Researcher: A mostly helical surface that mixes greasy side chains with amides, acids and bases asks a binder to cover the first without stranding the rest. That is the problem on SAS1032, a UPF0223 protein from Staphylococcus aureus.

The target sequence is: MEYEYPIDLDWSNEEMISVINFFNHVEKYYESGVTAGDFMGAYKRFKEIVPAKAEEKQIFNTFEKSSGYNSYKAVQDVKTHSEEQRVTAKK

The starting nanobody is: EVQLLESGGGEVQPGGSLRLSCAASGFTISDYNMSWYRQAPGKQREWVSIIFYKGLTNYAESVKGRFTISRDNAKNTLYLQMSSLRAEDTAVYYCARIKDLPNVDPEPSSGDYWGQGTLVTVKP

Backbone model:
Amino acid sequence: MEYEYPIDLDWSNEEMISVINFFNHVEKYYESGVTAGDFMGAYKRFKEIVPAKAEEKQIFNTFEKSSGYNSYKAVQDVKTHSEEQRVTAKK
Amino acid sequence: EVQLLESGGGEVQPGGSLRLSCAASGFTISDYNMSWYRQAPGKQREWVSIIFYKGLTNYAESVKGRFTISRDNAKNTLYLQMSSLRAEDTAVYYCARIKDLPNVDPEPSSGDYWGQGTLVTVKP
Repeated sequence: MEYEYPIDLDWSNEEMISVINFFNHVEKYYESGVTAGDFMGAYKRFKEIVPAKAEEKQIFNTFEKSSGYNSYKAVQDVKTHSEEQRVTAKK
Repeated sequence: EVQLLESGGGEVQPGGSLRLSCAASGFTISDYNMSWYRQAPGKQREWVSIIFYKGLTNYAESVKGRFTISRDNAKNTLYLQMSSLRAEDTAVYYCARIKDLPNVDPEPSSGDYWGQGTLVTVKP
């Protein structure tokens, strides 16, 4: 069965699509790689929607339970790279 | 070369159903988020539905419960099943491939490739 994204019903369609787009970048980080600039851009947009760290942590934990992907670890790894670099989860 | 080709539009009575198809070539449809938009005469193009590359779907409130987006990855084709059609659903319907960008929203600027559209007319 496919997993679900963590969704807040109070989000507008624009906000929900933006949050899922960030998780699409987390998925690509683990599955095929991402450009660091693109990933951090998606994360920046996510943070505009979810500015509180406690809420971010809950959403990241929910996504990890459903997908197996650690969004926090992805963000921390990608942050250490220059914008142009392609980054993939370590094998 | 990337191409999107819509079909399945036509005239229908209120309460009727239609299925739109969007045949994709030049890329693998399941690698991208894909959307349907529509544009009624004299109106701005508006978002209708999205299917994310992992398969989750979402809908504009005005069509939720009546329209279903789906895809057939083997045929590289996107679908929009429309039911309980109303006069306000009359529009040219477009499929679009959604840019793989850090900031994506329902606005038409999020689409990078578009079909030519297929006309759906719901008679009064």

Modeller: Every structure and outcome here comes from computation, not from an assay. Residues are numbered sequentially along each chain, without an antibody scheme.

Researcher: Relative to the start, is the L101G variant a tighter or a looser binder?

Modeller: Much tighter, by prediction, so it becomes the working design. In CDR3, Leu101 uses only its backbone, which hydrogen-bonds to target Asn21. Glycine keeps that bond and adds one to target His25. Binder Ile50 also meets target Ile17, though binder Tyr53 and Pro102 give up some contacts. Removing the side chain may let the loop settle more comfortably.

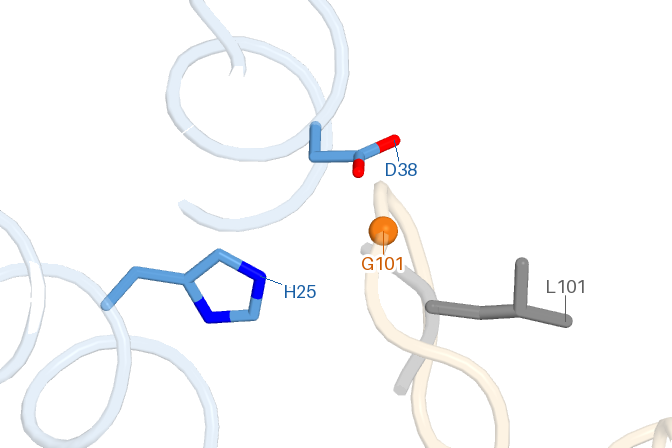
L101G is shown with the old side chain in gray, the new residue in orange, and target His25 and Asp38 in blue. Dashes in these pictures mark polar contacts in a single prediction; some don't hold up in repeat predictions, and the text doesn't count them.

Researcher: If Y53Q were the only difference from the working design, would binding remain the same?

Modeller: No, predicted binding would fall sharply, so tyrosine stays. This CDR2 residue lies against target Asn24, Glu27 and Lys28 and hydrogen-bonds to Glu27. With glutamine, the binder cannot be placed reliably. Glutamine can form hydrogen bonds too, so the missing ring is the likely cost.

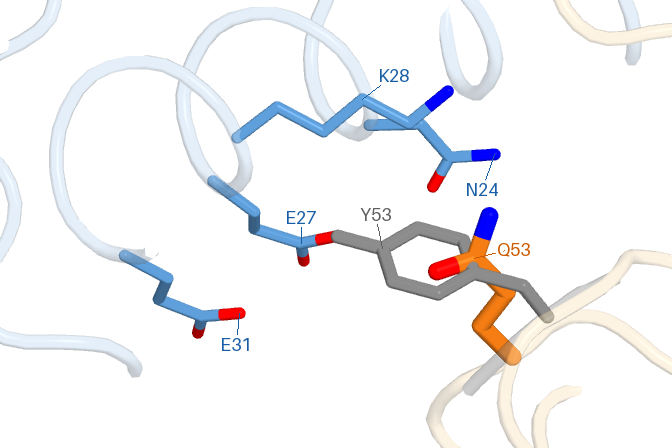
Y53Q is shown with target Asn24, Glu27, Lys28 and Glu31.

Researcher: Does K54R leave the target bound more firmly?

Modeller: No, less firmly in the prediction, and lysine is kept. Lys54, in CDR2, rests on target Glu27 and forms a salt bridge with Glu31. Arginine pairs with both acids and hydrogen-bonds to target Tyr3 and the Met1 backbone. These richer contacts don't explain the decline.

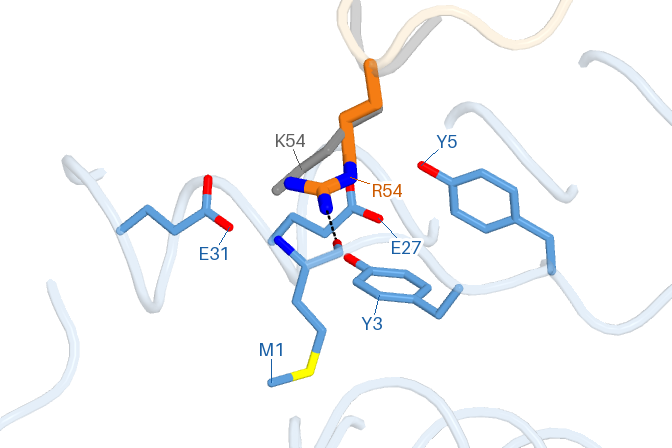
K54R is shown with target Met1, Tyr3, Tyr5, Glu27 and Glu31.

Researcher: Tell me whether N58H affects binding.

Modeller: It seems to: modelled binding weakens, and the edit is dropped. Asn58, in CDR2, hydrogen-bonds to target Asn13, whereas histidine leans on target Met16. The whole binder shifts, separating its Phe52 from target Ile17 and breaking its Gly101 bond to target Asn21. The contacts gained elsewhere apparently don't compensate.

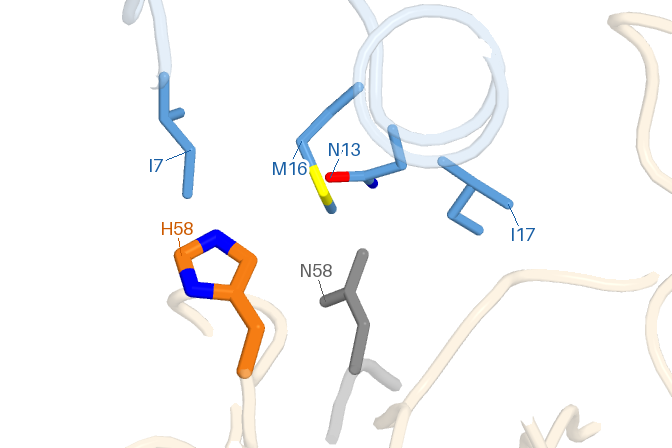
N58H is shown with target Ile7, Asn13, Met16 and Ile17.

Researcher: Is the Y53N variant tighter or looser than the working design?

Modeller: Far looser, as computed, so Tyr53 remains. Asparagine yields no trustworthy bound arrangement. As with glutamine, an amide seems a poor substitute for a broad ring lying across target Asn24, Glu27 and Lys28.

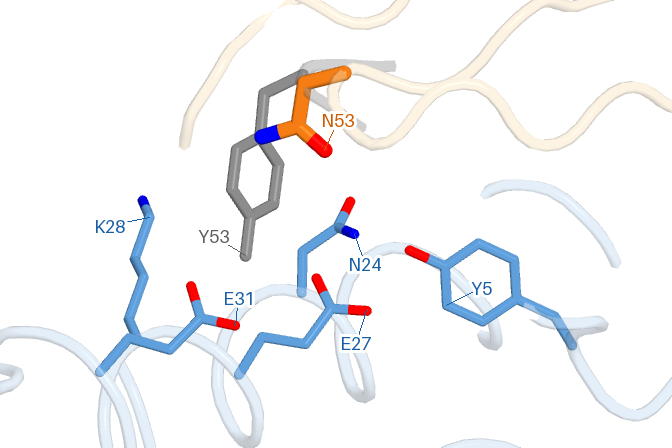
Y53N is shown with target Tyr5, Asn24, Glu27, Lys28 and Glu31.

Researcher: With K54N as the only change, would binding stay the same?

Modeller: No, it is predicted to drop steeply, and the working design stands. The modelled complex is too uncertain to give new contacts. Asparagine is short and neutral, so it cannot replace lysine's salt bridge to target Glu31, which plausibly contributes.

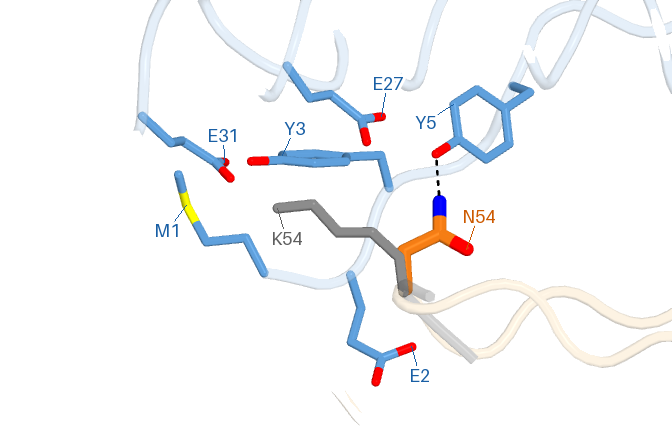
K54N is shown with target Met1, Glu2, Tyr3, Tyr5, Glu27 and Glu31.

Researcher: I'm curious whether P106T leaves the target held more firmly.

Modeller: Yes, far more firmly by prediction, and this step is carried forward. In CDR3, Pro106 sits against target Glu14 and Ile17. Threonine touches target Asn13 and Glu14 and hydrogen-bonds to the latter. Binder Pro102 regains target Asn21 and Asp38, and binder Asp100 and Asp105 no longer crowd target acids, although the bond to target His25 goes. Proline cannot donate a hydrogen bond, so offering Glu14 a donor probably helps.

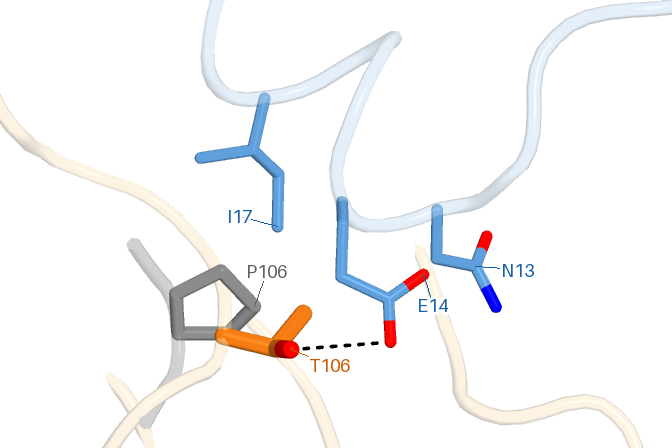
P106T is shown with target Asn13, Glu14 and Ile17.

Researcher: Tell me whether K54H changes how this new working design binds.

Modeller: It appears to: computed binding weakens greatly, so Lys54 stays. Histidine contacts target Tyr3, Tyr5 and Glu27 and hydrogen-bonds to Tyr3, but loses the Glu31 salt bridge. Asparagine and the mostly neutral histidine both cost more than arginine does. That suggests positive charge matters here, though charge alone doesn't account for lysine's advantage.

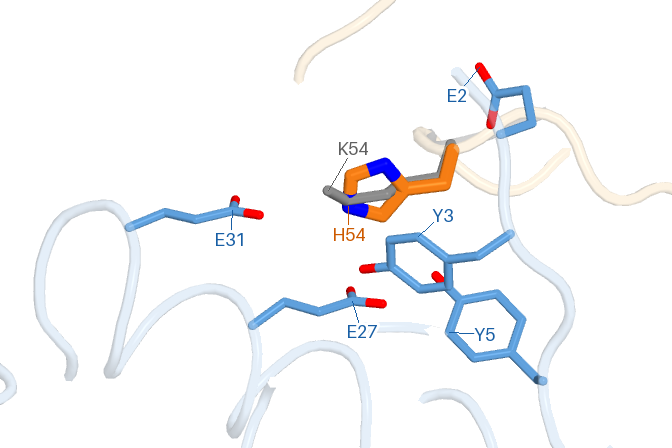
K54H is shown with target Glu2, Tyr3, Tyr5, Glu27 and Glu31.

Researcher: Does Y53T make a tighter or a looser binder?

Modeller: A much looser one in the model, and it is set aside. Tyrosine covers target Asn24 and Lys28 and bonds to Glu27, while threonine only grazes Asn24 and Glu27. Binder Ile50 and Phe52 also lose target Ile17. A hydroxyl seems insufficient without the ring's reach and surface.

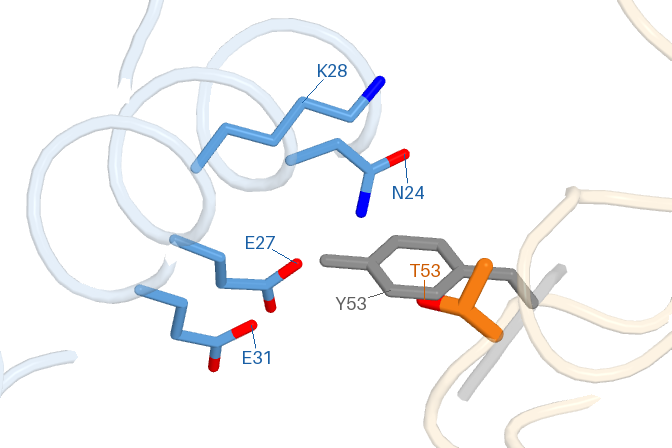
Y53T is shown with target Asn24, Glu27, Lys28 and Glu31.

Researcher: If D105S were the only difference, would binding be unchanged?

Modeller: No, it is predicted to rise slightly, and serine joins the working design. Asp105, in CDR3, lies against target Glu14, while serine only brushes Glu14 and Ile17. Binder Leu56 gains target Ile7, Met16 and Ile20, but hydrogen bonds to target Asn24 and Ser18 disappear. Removing an acid beside Glu14 may help, though the two charges are not especially close just before this edit.

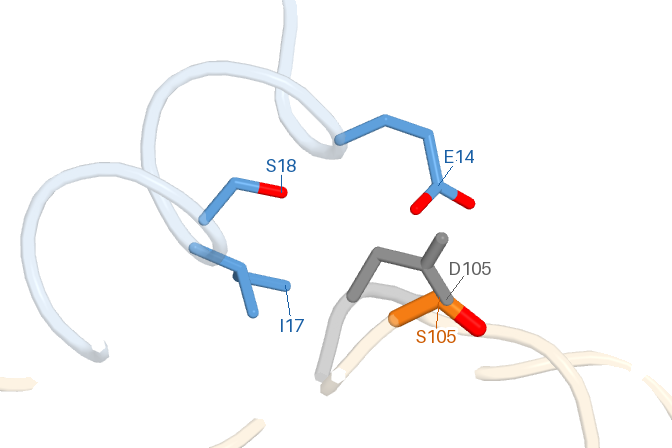
D105S is shown with target Glu14, Ile17 and Ser18.

Researcher: Is the target bound more firmly with N58W?

Modeller: No, about as firmly in the prediction, so Asn58 is retained. Both side chains hydrogen-bond to target Asn13 and touch Met16, and tryptophan also reaches Ile7. Among other shifts, binder Tyr59 loses its backbone bond to Asn13. Bulk is evidently tolerated, so histidine's setback may reflect its missing Asn13 bond.

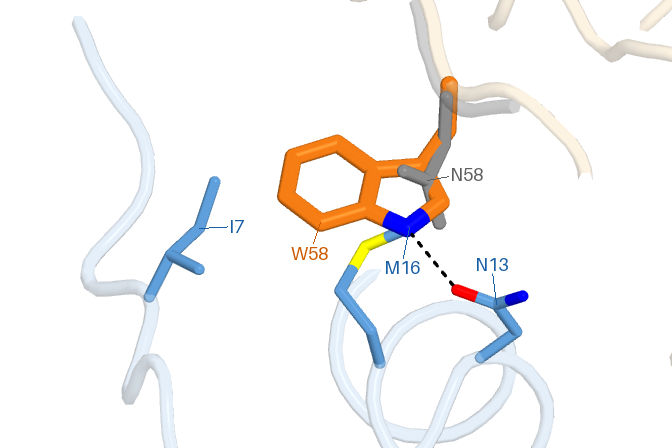
N58W is shown with target Ile7, Asn13 and Met16.

Researcher: Tell me whether S105T has an effect on binding.

Modeller: It doesn't appear to in the model, and serine stays. Threonine skims target Glu14 and Ile17 just as lightly, and binder Leu56 slips off target Ile7 and Met16 at no evident cost. Either small, neutral side chain seems acceptable.

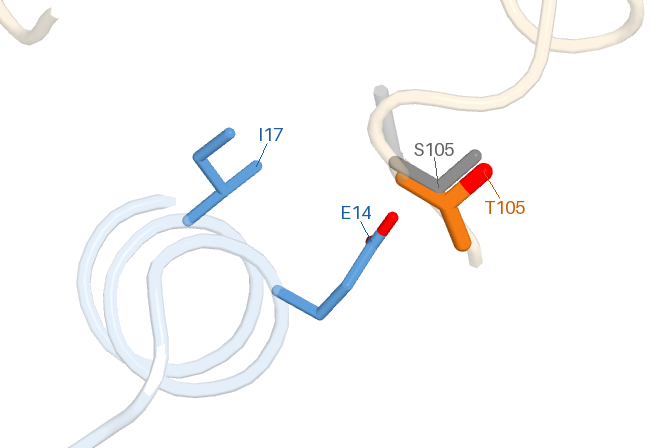
S105T is shown with target Glu14 and Ile17.

Researcher: Relative to the working design, is D100P tighter or looser?

Modeller: Neither; predicted affinity is about equal, and Asp100 is kept. This CDR3 aspartate forms a salt bridge with target Lys28, while proline makes no lasting contact. The bridge may add little, perhaps because pairing the charges scarcely repays taking them out of water.

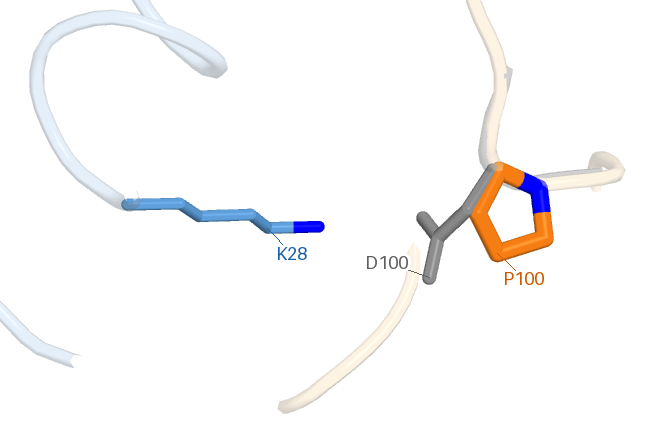
D100P is shown with target Lys28.

Researcher: Would binding remain the same with L56S alone?

Modeller: No, it is expected to decrease, so leucine stays. Leu56, in CDR2, nestles among target Met1, Tyr5, Ile7, Met16 and Ile20. Serine keeps only Tyr5, and binder Asn58 loses its hold on target Asn13 and Met16. A small polar group probably leaves this hydrophobic patch poorly covered.

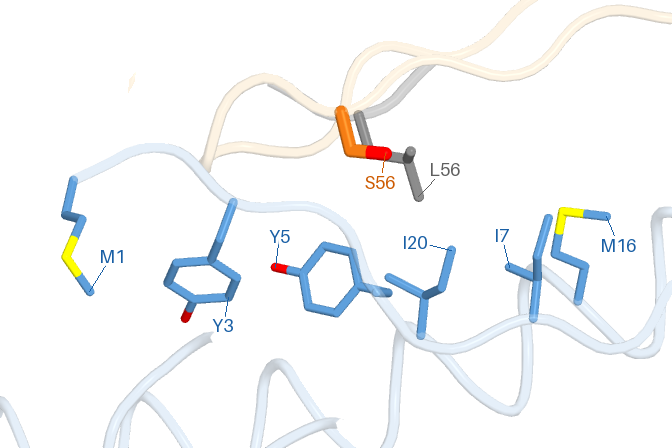
L56S is shown with target Met1, Tyr3, Tyr5, Ile7, Met16 and Ile20.

Researcher: Which design ranks highest overall?

Modeller: The one carrying L101G, P106T and D105S. It is predicted to bind far better than the start, with a confidently modelled interface.

Its sequence is: EVQLLESGGGEVQPGGSLRLSCAASGFTISDYNMSWYRQAPGKQREWVSIIFYKGLTNYAESVKGRFTISRDNAKNTLYLQMSSLRAEDTAVYYCARIKDGPNVSTEPSSGDYWGQGTLVTVKP

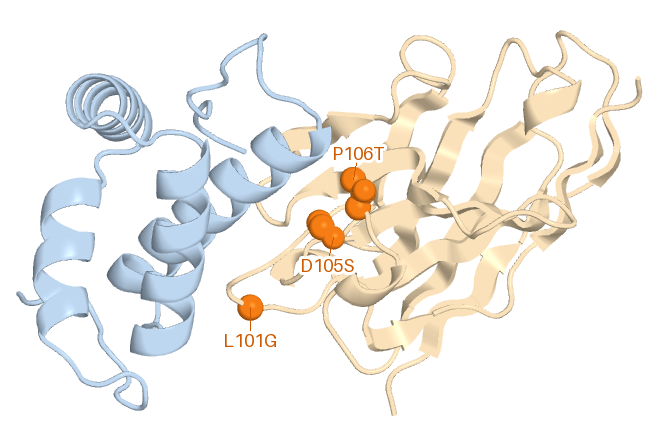
The final complex is shown with the target in pale blue, the binder in pale orange, and the side chains that differ from the start as orange spheres.

Researcher: What does this target want from a binder?

Modeller: The predictions favor hydrophobic cover for target Met16, Ile17 and Ile20, supplied by binder Trp47, Ile50, Phe52, Leu56 and Val104, though only Leu56 is probed by an edit. In CDR2 they strongly favor tyrosine at 53, spanning target Asn24 to Lys28, and lysine at 54, paired with target Glu31. Binder position 58 does best with a side chain that hydrogen-bonds to target Asn13.

In CDR3 they favor glycine at 101, whose backbone bonds to target Asn21, and threonine at 106, donating to target Glu14. A small neutral residue at 105 is mildly preferred, while the acid at 100 appears dispensable. They argue against smaller polar replacements at 53 or 56, histidine at 58, and exchanging Lys54, especially for an uncharged residue.